# Substitutions in a minibinder against a carboxypeptidase regulatory-like domain

A phenylalanine projecting from a β-strand marks the binding site on the target, a carboxypeptidase regulatory-like domain-containing protein from Planctomycetaceae. The starting design was a helical minibinder of 79 residues. All structures and binding effects were computed rather than measured, and may be mistaken.

Target sequence: MSPVEGIVQQNGQPVPAAFVFFRPEKGKSSAATTDANGRYILSSVSGEMQGAVLGSHQVTITLGISPEPVSDGKTVTNDGALKLSQYVLPEPVIVKSGGNNILLVIPSETSTSPSEPTPEK

Starting binder: FRMMVRFVRGFLANLAPMNPGFTKRLGRRARRLLRLLRRRDKRRFRRHSRRFIRELERNGIDTEDAKAVFERALRVLSN

Here is the predicted structure of the unmutated complex.
């Protein structure tokens, strides 16, 4: 296993408290939660070994894992505790021997025009 | 402890999109597990996590990651 660290960004901004999951074809999966600066340091999901196995990984980023207080007018409920925003990265991420510093970019909703997302609202 | 809850929440939420065999029943059981963890109910969390693992196996879903995550959570509950 080799060290893996990096930053998660969305719209050029770091994403704190994001769950990062690296799923290899063979071997133990690795995961991390990003800190306040969007930085992550992988360890095996058991927490016993730092880094990730060498090779190709399918990477998923999950947002909204922080506990939320009940908000007025929000649809967030206890039944929705696992209904989170999830992004499966389209390209596999390769872990190499030695240090790995890998930037993960969450694709944002395409918005090249202010009228596209909500034309009347 | 709150970081472990966040970690388990992210892992459980990830099971459905990553595994086509994931059922609505597994979803309800996962929400129960998260609730038991948040309540710090170690004994029920351990019991229901074992049942959850067996159900993953029955649905053809890999269990090694789930076993590791739940064992990690149980260690935190012991502290």
């Amino acid at each position: 296993m080799s060290p893996v660290e990096g930053i998660v960004q969305q719209n050029g901004q770091p994403v704190p408290a994001a769950f990062v999951f690296f799923r290899p074809e063979k071997g133990k999966s690795s995961a991390a939660t990003t800190d306040a600066n969007g930085r992550y340091i992988l360890s095996s999901v058991s927490g016993e070994m730092q880094g990730a196995v060498l090779g190709s990984h399918q990477v998923t980023i999950t947002l909204g894992i922080s506990p939320e207080p009940v908000s007025d007018g929000k649809t967030v409920t206890n039944d929705g505790a696992l209904k989170l925003s999830q992004y499966v990265l389209p390209e596999p991420v390769i872990v190499k021997s030695g240090g790995n510093n890998i930037l993960l970019v969450i694709p944002s909703e395409t918005s090249t025009s202010p009228s596209e997302p909500t034309p009347e609202k | 402890f709150r970081m472990m809850v966040r970690f388990v929440r992210g892992f459980l939420a990830n099971l459905a999109p990553m595994n086509p065999g994931f059922t609505k029943r597994l979803g309800r059981r996962a929400r129960r597990l998260l609730r038991l963890l948040r309540r710090r109910d170690k004994r029920r969390f351990r019991r229901h996590s074992r049942r959850f693992i067996r159900e993953l196996e029955r649905n053809g879903i890999d269990t090694e990651d789930a076993k590791a995550v739940f064992e990690r959570a149980l260690r935190v509950l012991s502290n």

The binder's first helix lay across that phenylalanine, target Phe19, and the neighbouring strands. Helix 2 met the target loop around Leu82, and helix 4 followed the target loop from Val45 to Glu48. Each step applied substitutions to the parent sequence, meaning the best design at that point.

## 1. F7L+N14E+D65L

In helix 1, binder Phe7 touched target Phe19, Ala31 and Val45, and binder Asn14 touched target Thr60. Asp65 in helix 4 hydrogen-bonded to target Ser29 and contacted Val45. The variant ranked far lower and was dropped. The model could not place it reliably, so the effects of losing a ring, adding a charge and removing a hydrogen bond could not be separated.

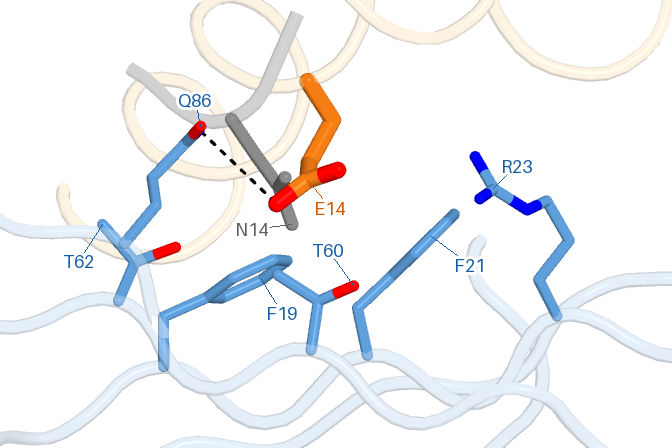
N14E near target Phe19, Phe21, Arg23 and Thr60, with the old side chain gray, the new one orange and target residues blue. The close-ups each come from a single predicted structure, whose polar contacts are dashed; the text goes by what most predictions agree on, which may be fewer bonds.

## 2. L12F

Binder Leu12, in helix 1, rested against target Leu82. With phenylalanine there, the design was less likely to bind, by the model. The ring found no lasting contact, and binder Arg9 lost hydrogen bonds to the backbone of target Gly64 and Ala81. In this background, the larger side chain may have disturbed the seating of the helix.

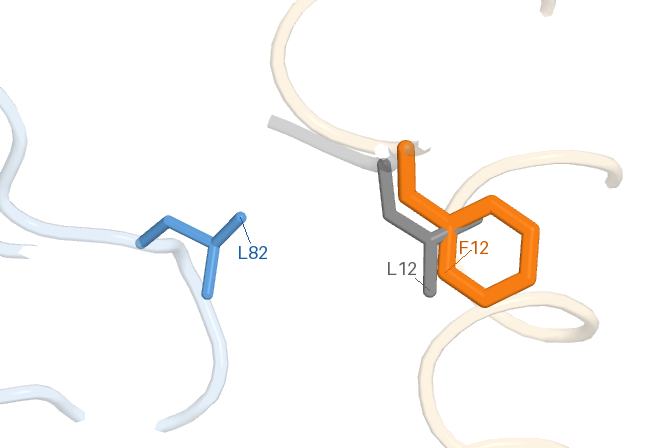
L12F beside target Leu82.

## 3. L12F+P17F+M18Q

Along helix 1, binder Leu12 touched target Leu82 and binder Pro17 touched target Gln86. Binder Met18 lay against target Arg23 and Gln58, with its backbone hydrogen-bonded to Arg23. The combination ranked higher and became the parent sequence.

Phe12 retained the Leu82 contact, Phe17 spread across target Thr60, Gln86 and Val88, and Gln18 hydrogen-bonded to target Arg23 and Thr60. A broad ring probably covered the strand surface better, while an amide suited the polar patch beside it. Since L12F alone had ranked lower, the gain probably depended on one or both of its companions.

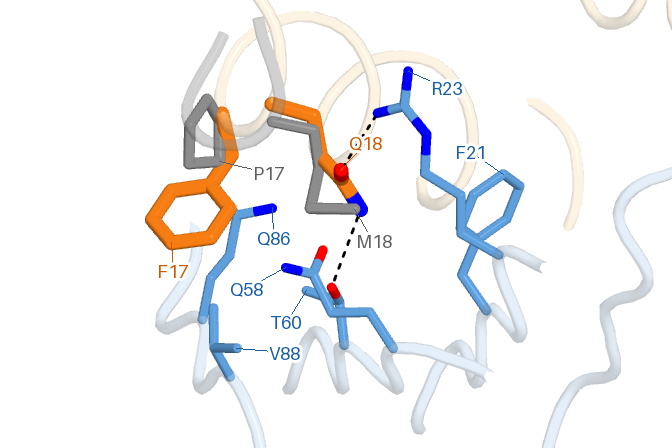
M18Q and P17F with target Arg23, Gln58, Thr60, Gln86 and Val88.

## 4. M4F+E64S

Binder Met4, in helix 1, had no persistent target contact, and Glu64, in helix 4, only grazed target Lys28. By the model, this variant was more likely to bind, and both substitutions were carried forward. Neither new residue engaged the target steadily, and binder Arg9 lost its packing against target Ala81. The contacts did not explain the gain.

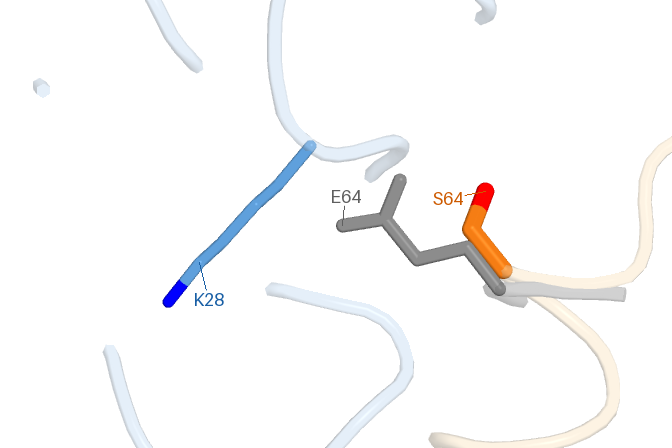
E64S near target Lys28.

## 5. F70I

Phe70, in binder helix 4, made no regular contact with the target. Isoleucine ranked higher and entered the parent sequence. It had no steady target partner either, but binder Arg9 regained its packing against target Ala81. An adjustment within the binder may have affected the interface indirectly.

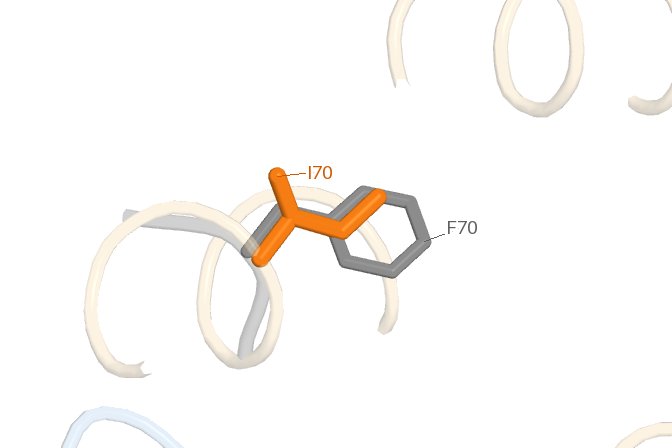
F70I, with no target residue close enough to be drawn.

## 6. R6H+G10I+R72P

Binder Arg6 touched target Ile65 and hydrogen-bonded to Ser66, while binder Gly10 skimmed target Phe19, Thr62 and Ile65. Binder Arg72 bonded to the backbone of target Val45 and lay along Ser46 and Gly47. The model rated the variant far less likely to bind and gave no dependable arrangement of the complex. Isoleucine may have crowded helix 1, and proline may have distorted helix 4, but no cause was isolated.

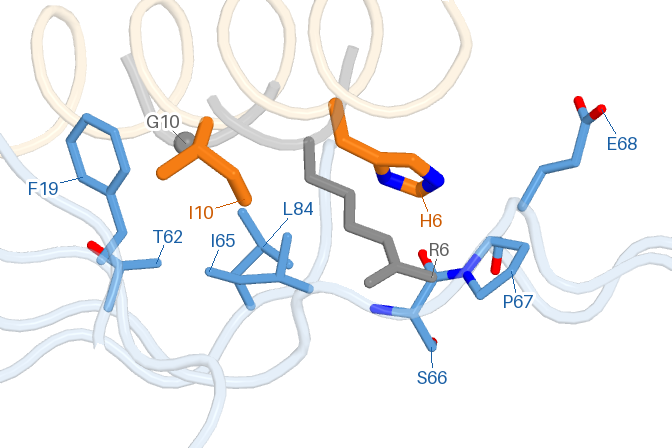
R6H and G10I with target Phe19, Thr62, Ile65 and Ser66.

## 7. R9Y+Q18W

Binder Arg9 hydrogen-bonded to the backbone of target Gly64, Ile65 and Ala81, and binder Gln18 bonded to target Arg23, Gln58 and Thr60. The pair ranked far below the parent sequence.

The binder shifted, leaving Tyr9 with only target Leu84. Trp18 kept the Thr60 bond and lay against target Phe21, Arg23, Gln58 and Val88. The added aromatic surface apparently could not replace the lost polar network, including the arginine's bridge between two target loops.

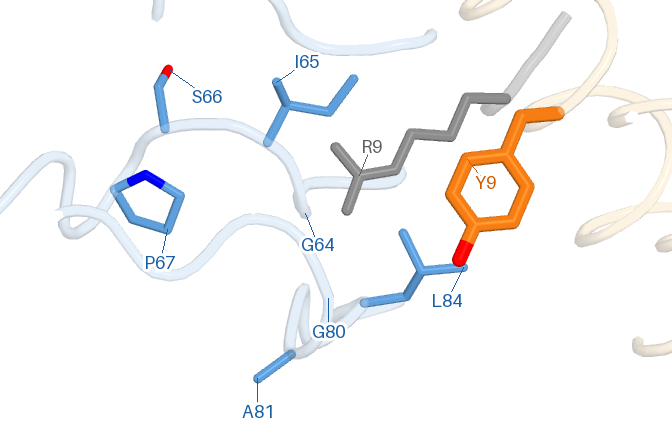
R9Y with target Gly64, Ile65, Ala81 and Leu84.

## 8. F17R

Binder Phe17 covered target Thr60, Gln86 and Val88. Substituting arginine lowered the ranking. Only the Gln86 contact survived, suggesting that a flexible, charged chain covered the methyl groups of threonine and valine less well than a flat ring.

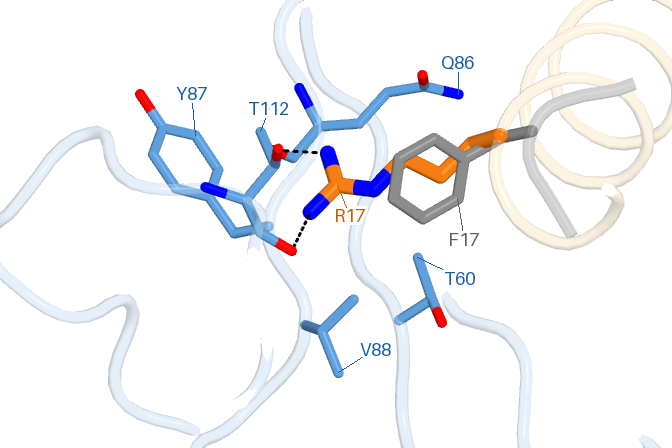
F17R with target Thr60, Gln86 and Val88.

## 9. F12W+R75N

Binder Phe12 touched target Leu82. Arg75, in helix 4, formed a salt bridge with target Glu48 and a hydrogen bond to the Ser46 backbone. Binding became less likely, by the model. Trp12 still reached Leu82, whereas Asn75 held no target contact. The short, neutral side chain's loss of the salt bridge was a plausible cause, although the tryptophan may have contributed.

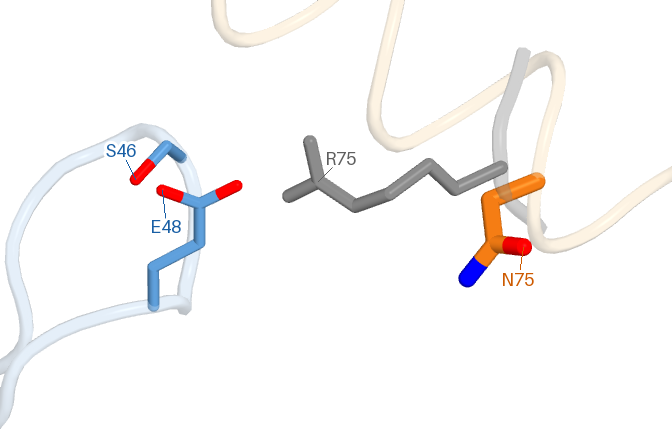
R75N with target Ser46 and Glu48.

## 10. G10W

Binder Gly10 lay in light contact with target Phe19, Thr62 and Ile65. The tryptophan variant ranked far lower. Its ring reached target Phe19 and Leu84, but the binder moved: its Arg6 lost packing against target Ile65 and Ser66, and its Phe7 left target Thr33. Glycine probably allowed a close approach that a bulky side chain prevented.

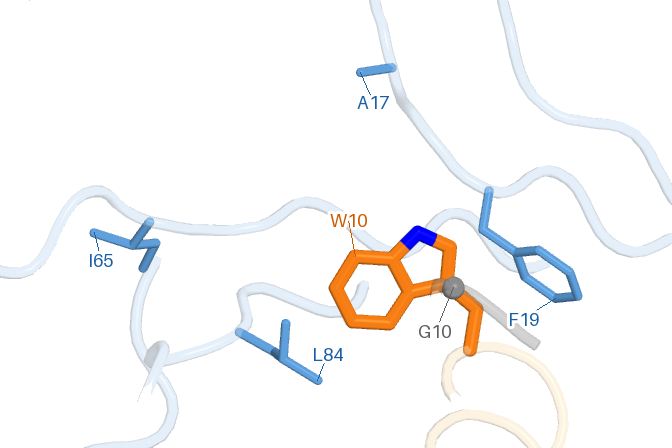
G10W with target Ala17, Phe19, Ile65 and Leu84.

## 11. F7M

In the parent sequence, binder Phe7 spanned target Phe19, Ala31, Ala32 and Thr33. Methionine made the design far less likely to bind, by the model. It retained only Phe19, and binder Arg31 lost packing against target Asn78 and Asp79. The small target side chains appeared to form a shallow shelf better filled by a rigid ring.

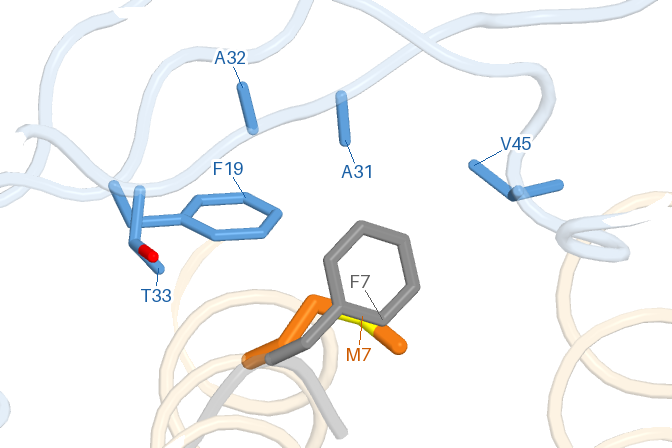
F7M with target Phe19, Ala31, Ala32 and Thr33.

## 12. R6W+F7Y+R72H

Binder Arg6 contacted target Ile65 and Ser66, binder Phe7 occupied the shelf beside target Phe19, and binder Arg72 followed target Val45 to Gly47. The variant ranked lower. Tyr7 and His72 preserved their predecessors' contacts, but Trp6 lacked the hydrogen bond to Ser66, and binder Gln18 lost its bond to target Gln58. These polar losses may have mattered, though no single substitution could be blamed.

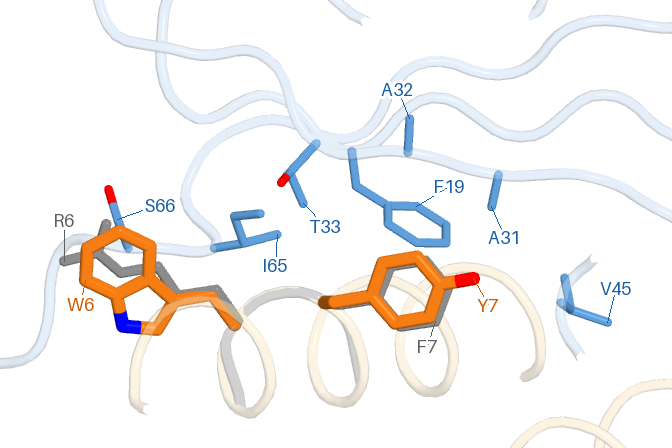
F7Y and R6W with target Phe19, Ala31, Thr33, Ile65 and Ser66.

## 13. F11M+L34F

Binder Phe11 sat against target Phe19 and Phe21, while Leu34, in helix 2, brushed target Ala81 and Leu82. The ranking fell sharply. Met11 touched both rings and target Val45, Phe34 had no stable contact, and binder Arg9 lost its bonds to the backbone of target Ile65 and Ala81. Either lost aromatic packing or added bulk in helix 2 could have unsettled the interface.

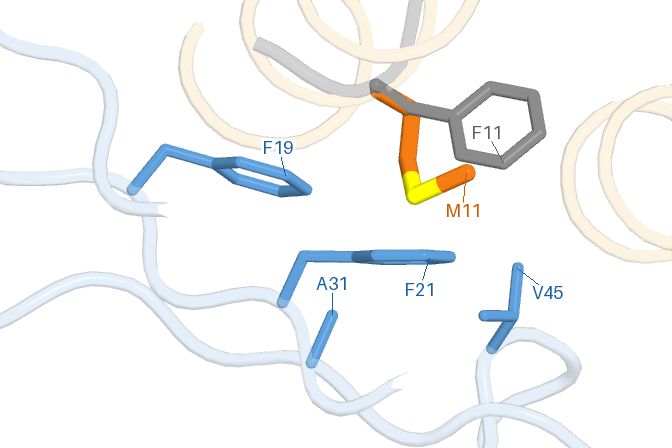
F11M with target Phe19, Phe21, Ala31 and Val45.

## 14. G27A

Gly27, in binder helix 2, made marginal contact with target Leu82. Alanine ranked about the same and was not adopted. The contact stayed marginal, suggesting room for a methyl group but little benefit from it. Binder Gln18 lost its bond to target Gln58 without evident cost.

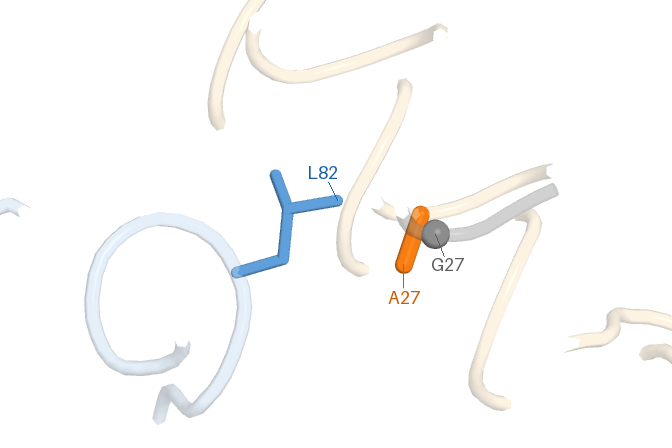
G27A beside target Leu82.

## 15. K24R

Binder Lys24, also in helix 2, had no consistent partner on the target. The variant was about as likely to bind, by the model, and the parent sequence was kept. Arg24 likewise found no partner, as might be expected of a charge-preserving substitution outside the interface.

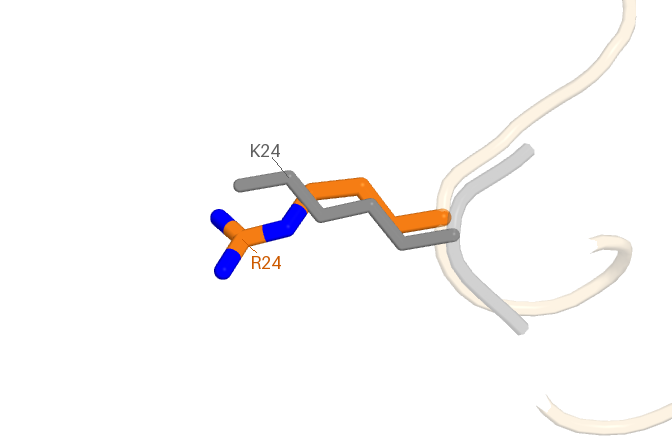
K24R, with no target residue near enough to appear.

## 16. G10S+F17L

Binder Gly10 lightly met target Phe19, Thr62 and Ile65, and binder Phe17 lay over target Thr60, Gln86 and Val88. Together the substitutions ranked far lower. Ser10 pressed against Phe19, Leu17 kept only Gln86, and binder Arg9 lost its bond to target Gly64. Even serine may have crowded the helix, while leucine covered less surface, but their shares were unresolved.

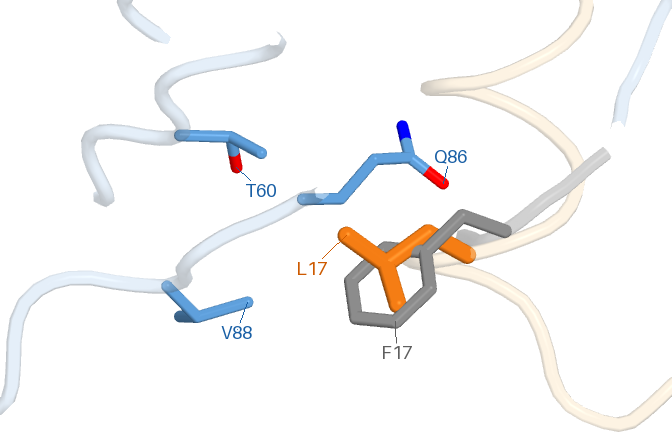
F17L with target Thr60, Gln86 and Val88.

## 17. R35Y+R72Y

Binder Arg35, in helix 2, just reached target Asn78, while binder Arg72 bonded to the target Val45 backbone and touched Ser46 and Gly47. By the model, binding was far less likely. Tyr35 made no lasting contact, and Tyr72 kept the packing but not the hydrogen bond. Binder Arg6 and Arg9 also lost contacts with target Gly64 to Ser66, suggesting a disturbance that spread beyond the substituted sites.

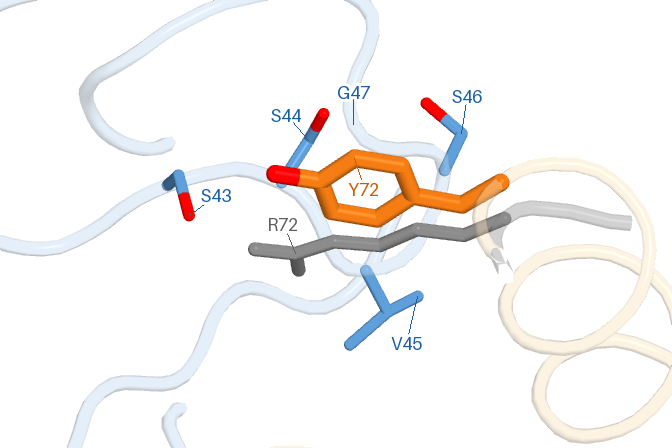
R72Y along the target loop from Ser43 to Gly47.

## 18. R38M

Binder Arg38, in helix 2, had only a glancing contact with target Asn78. Methionine ranked lower, so the parent sequence stood. Met38 grazed target Glu68, while binder Arg9 lost target Leu84 and binder Phe12 lost target Leu82. The slight contacts at position 38 did not themselves explain the decline.

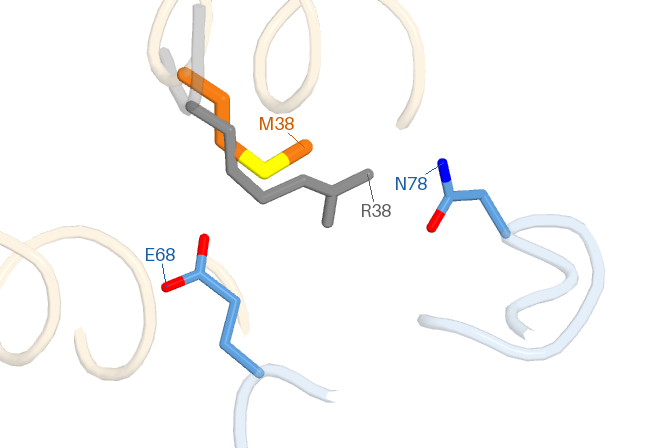
R38M with target Glu68 and Asn78.

## Final design and interface preferences

The best design was that of step 5, carrying M4F+L12F+P17F+M18Q+E64S+F70I. It ranked far higher than the start, and its interface was predicted with confidence.

Final binder: FRMFVRFVRGFFANLAFQNPGFTKRLGRRARRLLRLLRRRDKRRFRRHSRRFIRELERNGIDTSDAKAVIERALRVLSN

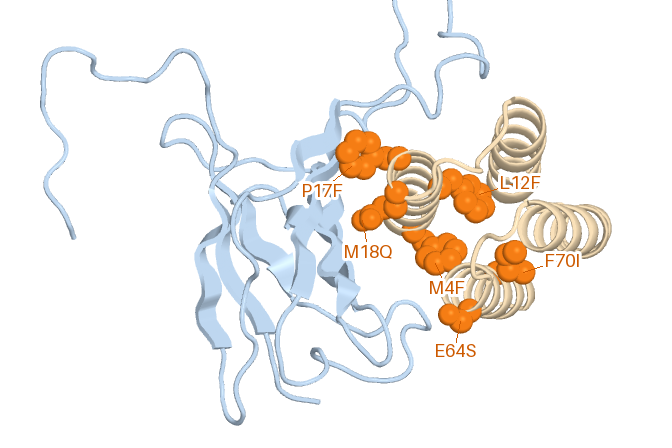
The final complex, with the target pale blue, the binder pale orange and side chains that differ from the start as orange spheres.

The predictions favored a helix seated closely over target Phe19, with glycine at binder position 10 and phenylalanines at 7 and 17, each supported by a single-substitution comparison. Evidence from combined substitutions also favored binder Phe11 against the target's aromatic pair, Arg9 bridging loop backbones, and a hydrogen-bonding Gln18 at target Arg23 and Thr60.

Around this core, the preferred design used long, positively charged hydrogen-bond donors: binder Arg6 at target Ser66, Arg31 at target Asn78, Arg72 at the target Val45 backbone and Arg75 at target Glu48. The predictions argued against adding bulk at position 10, replacing the central rings with aliphatic or charged chains, and trading the arginines' polar bonds for packing alone.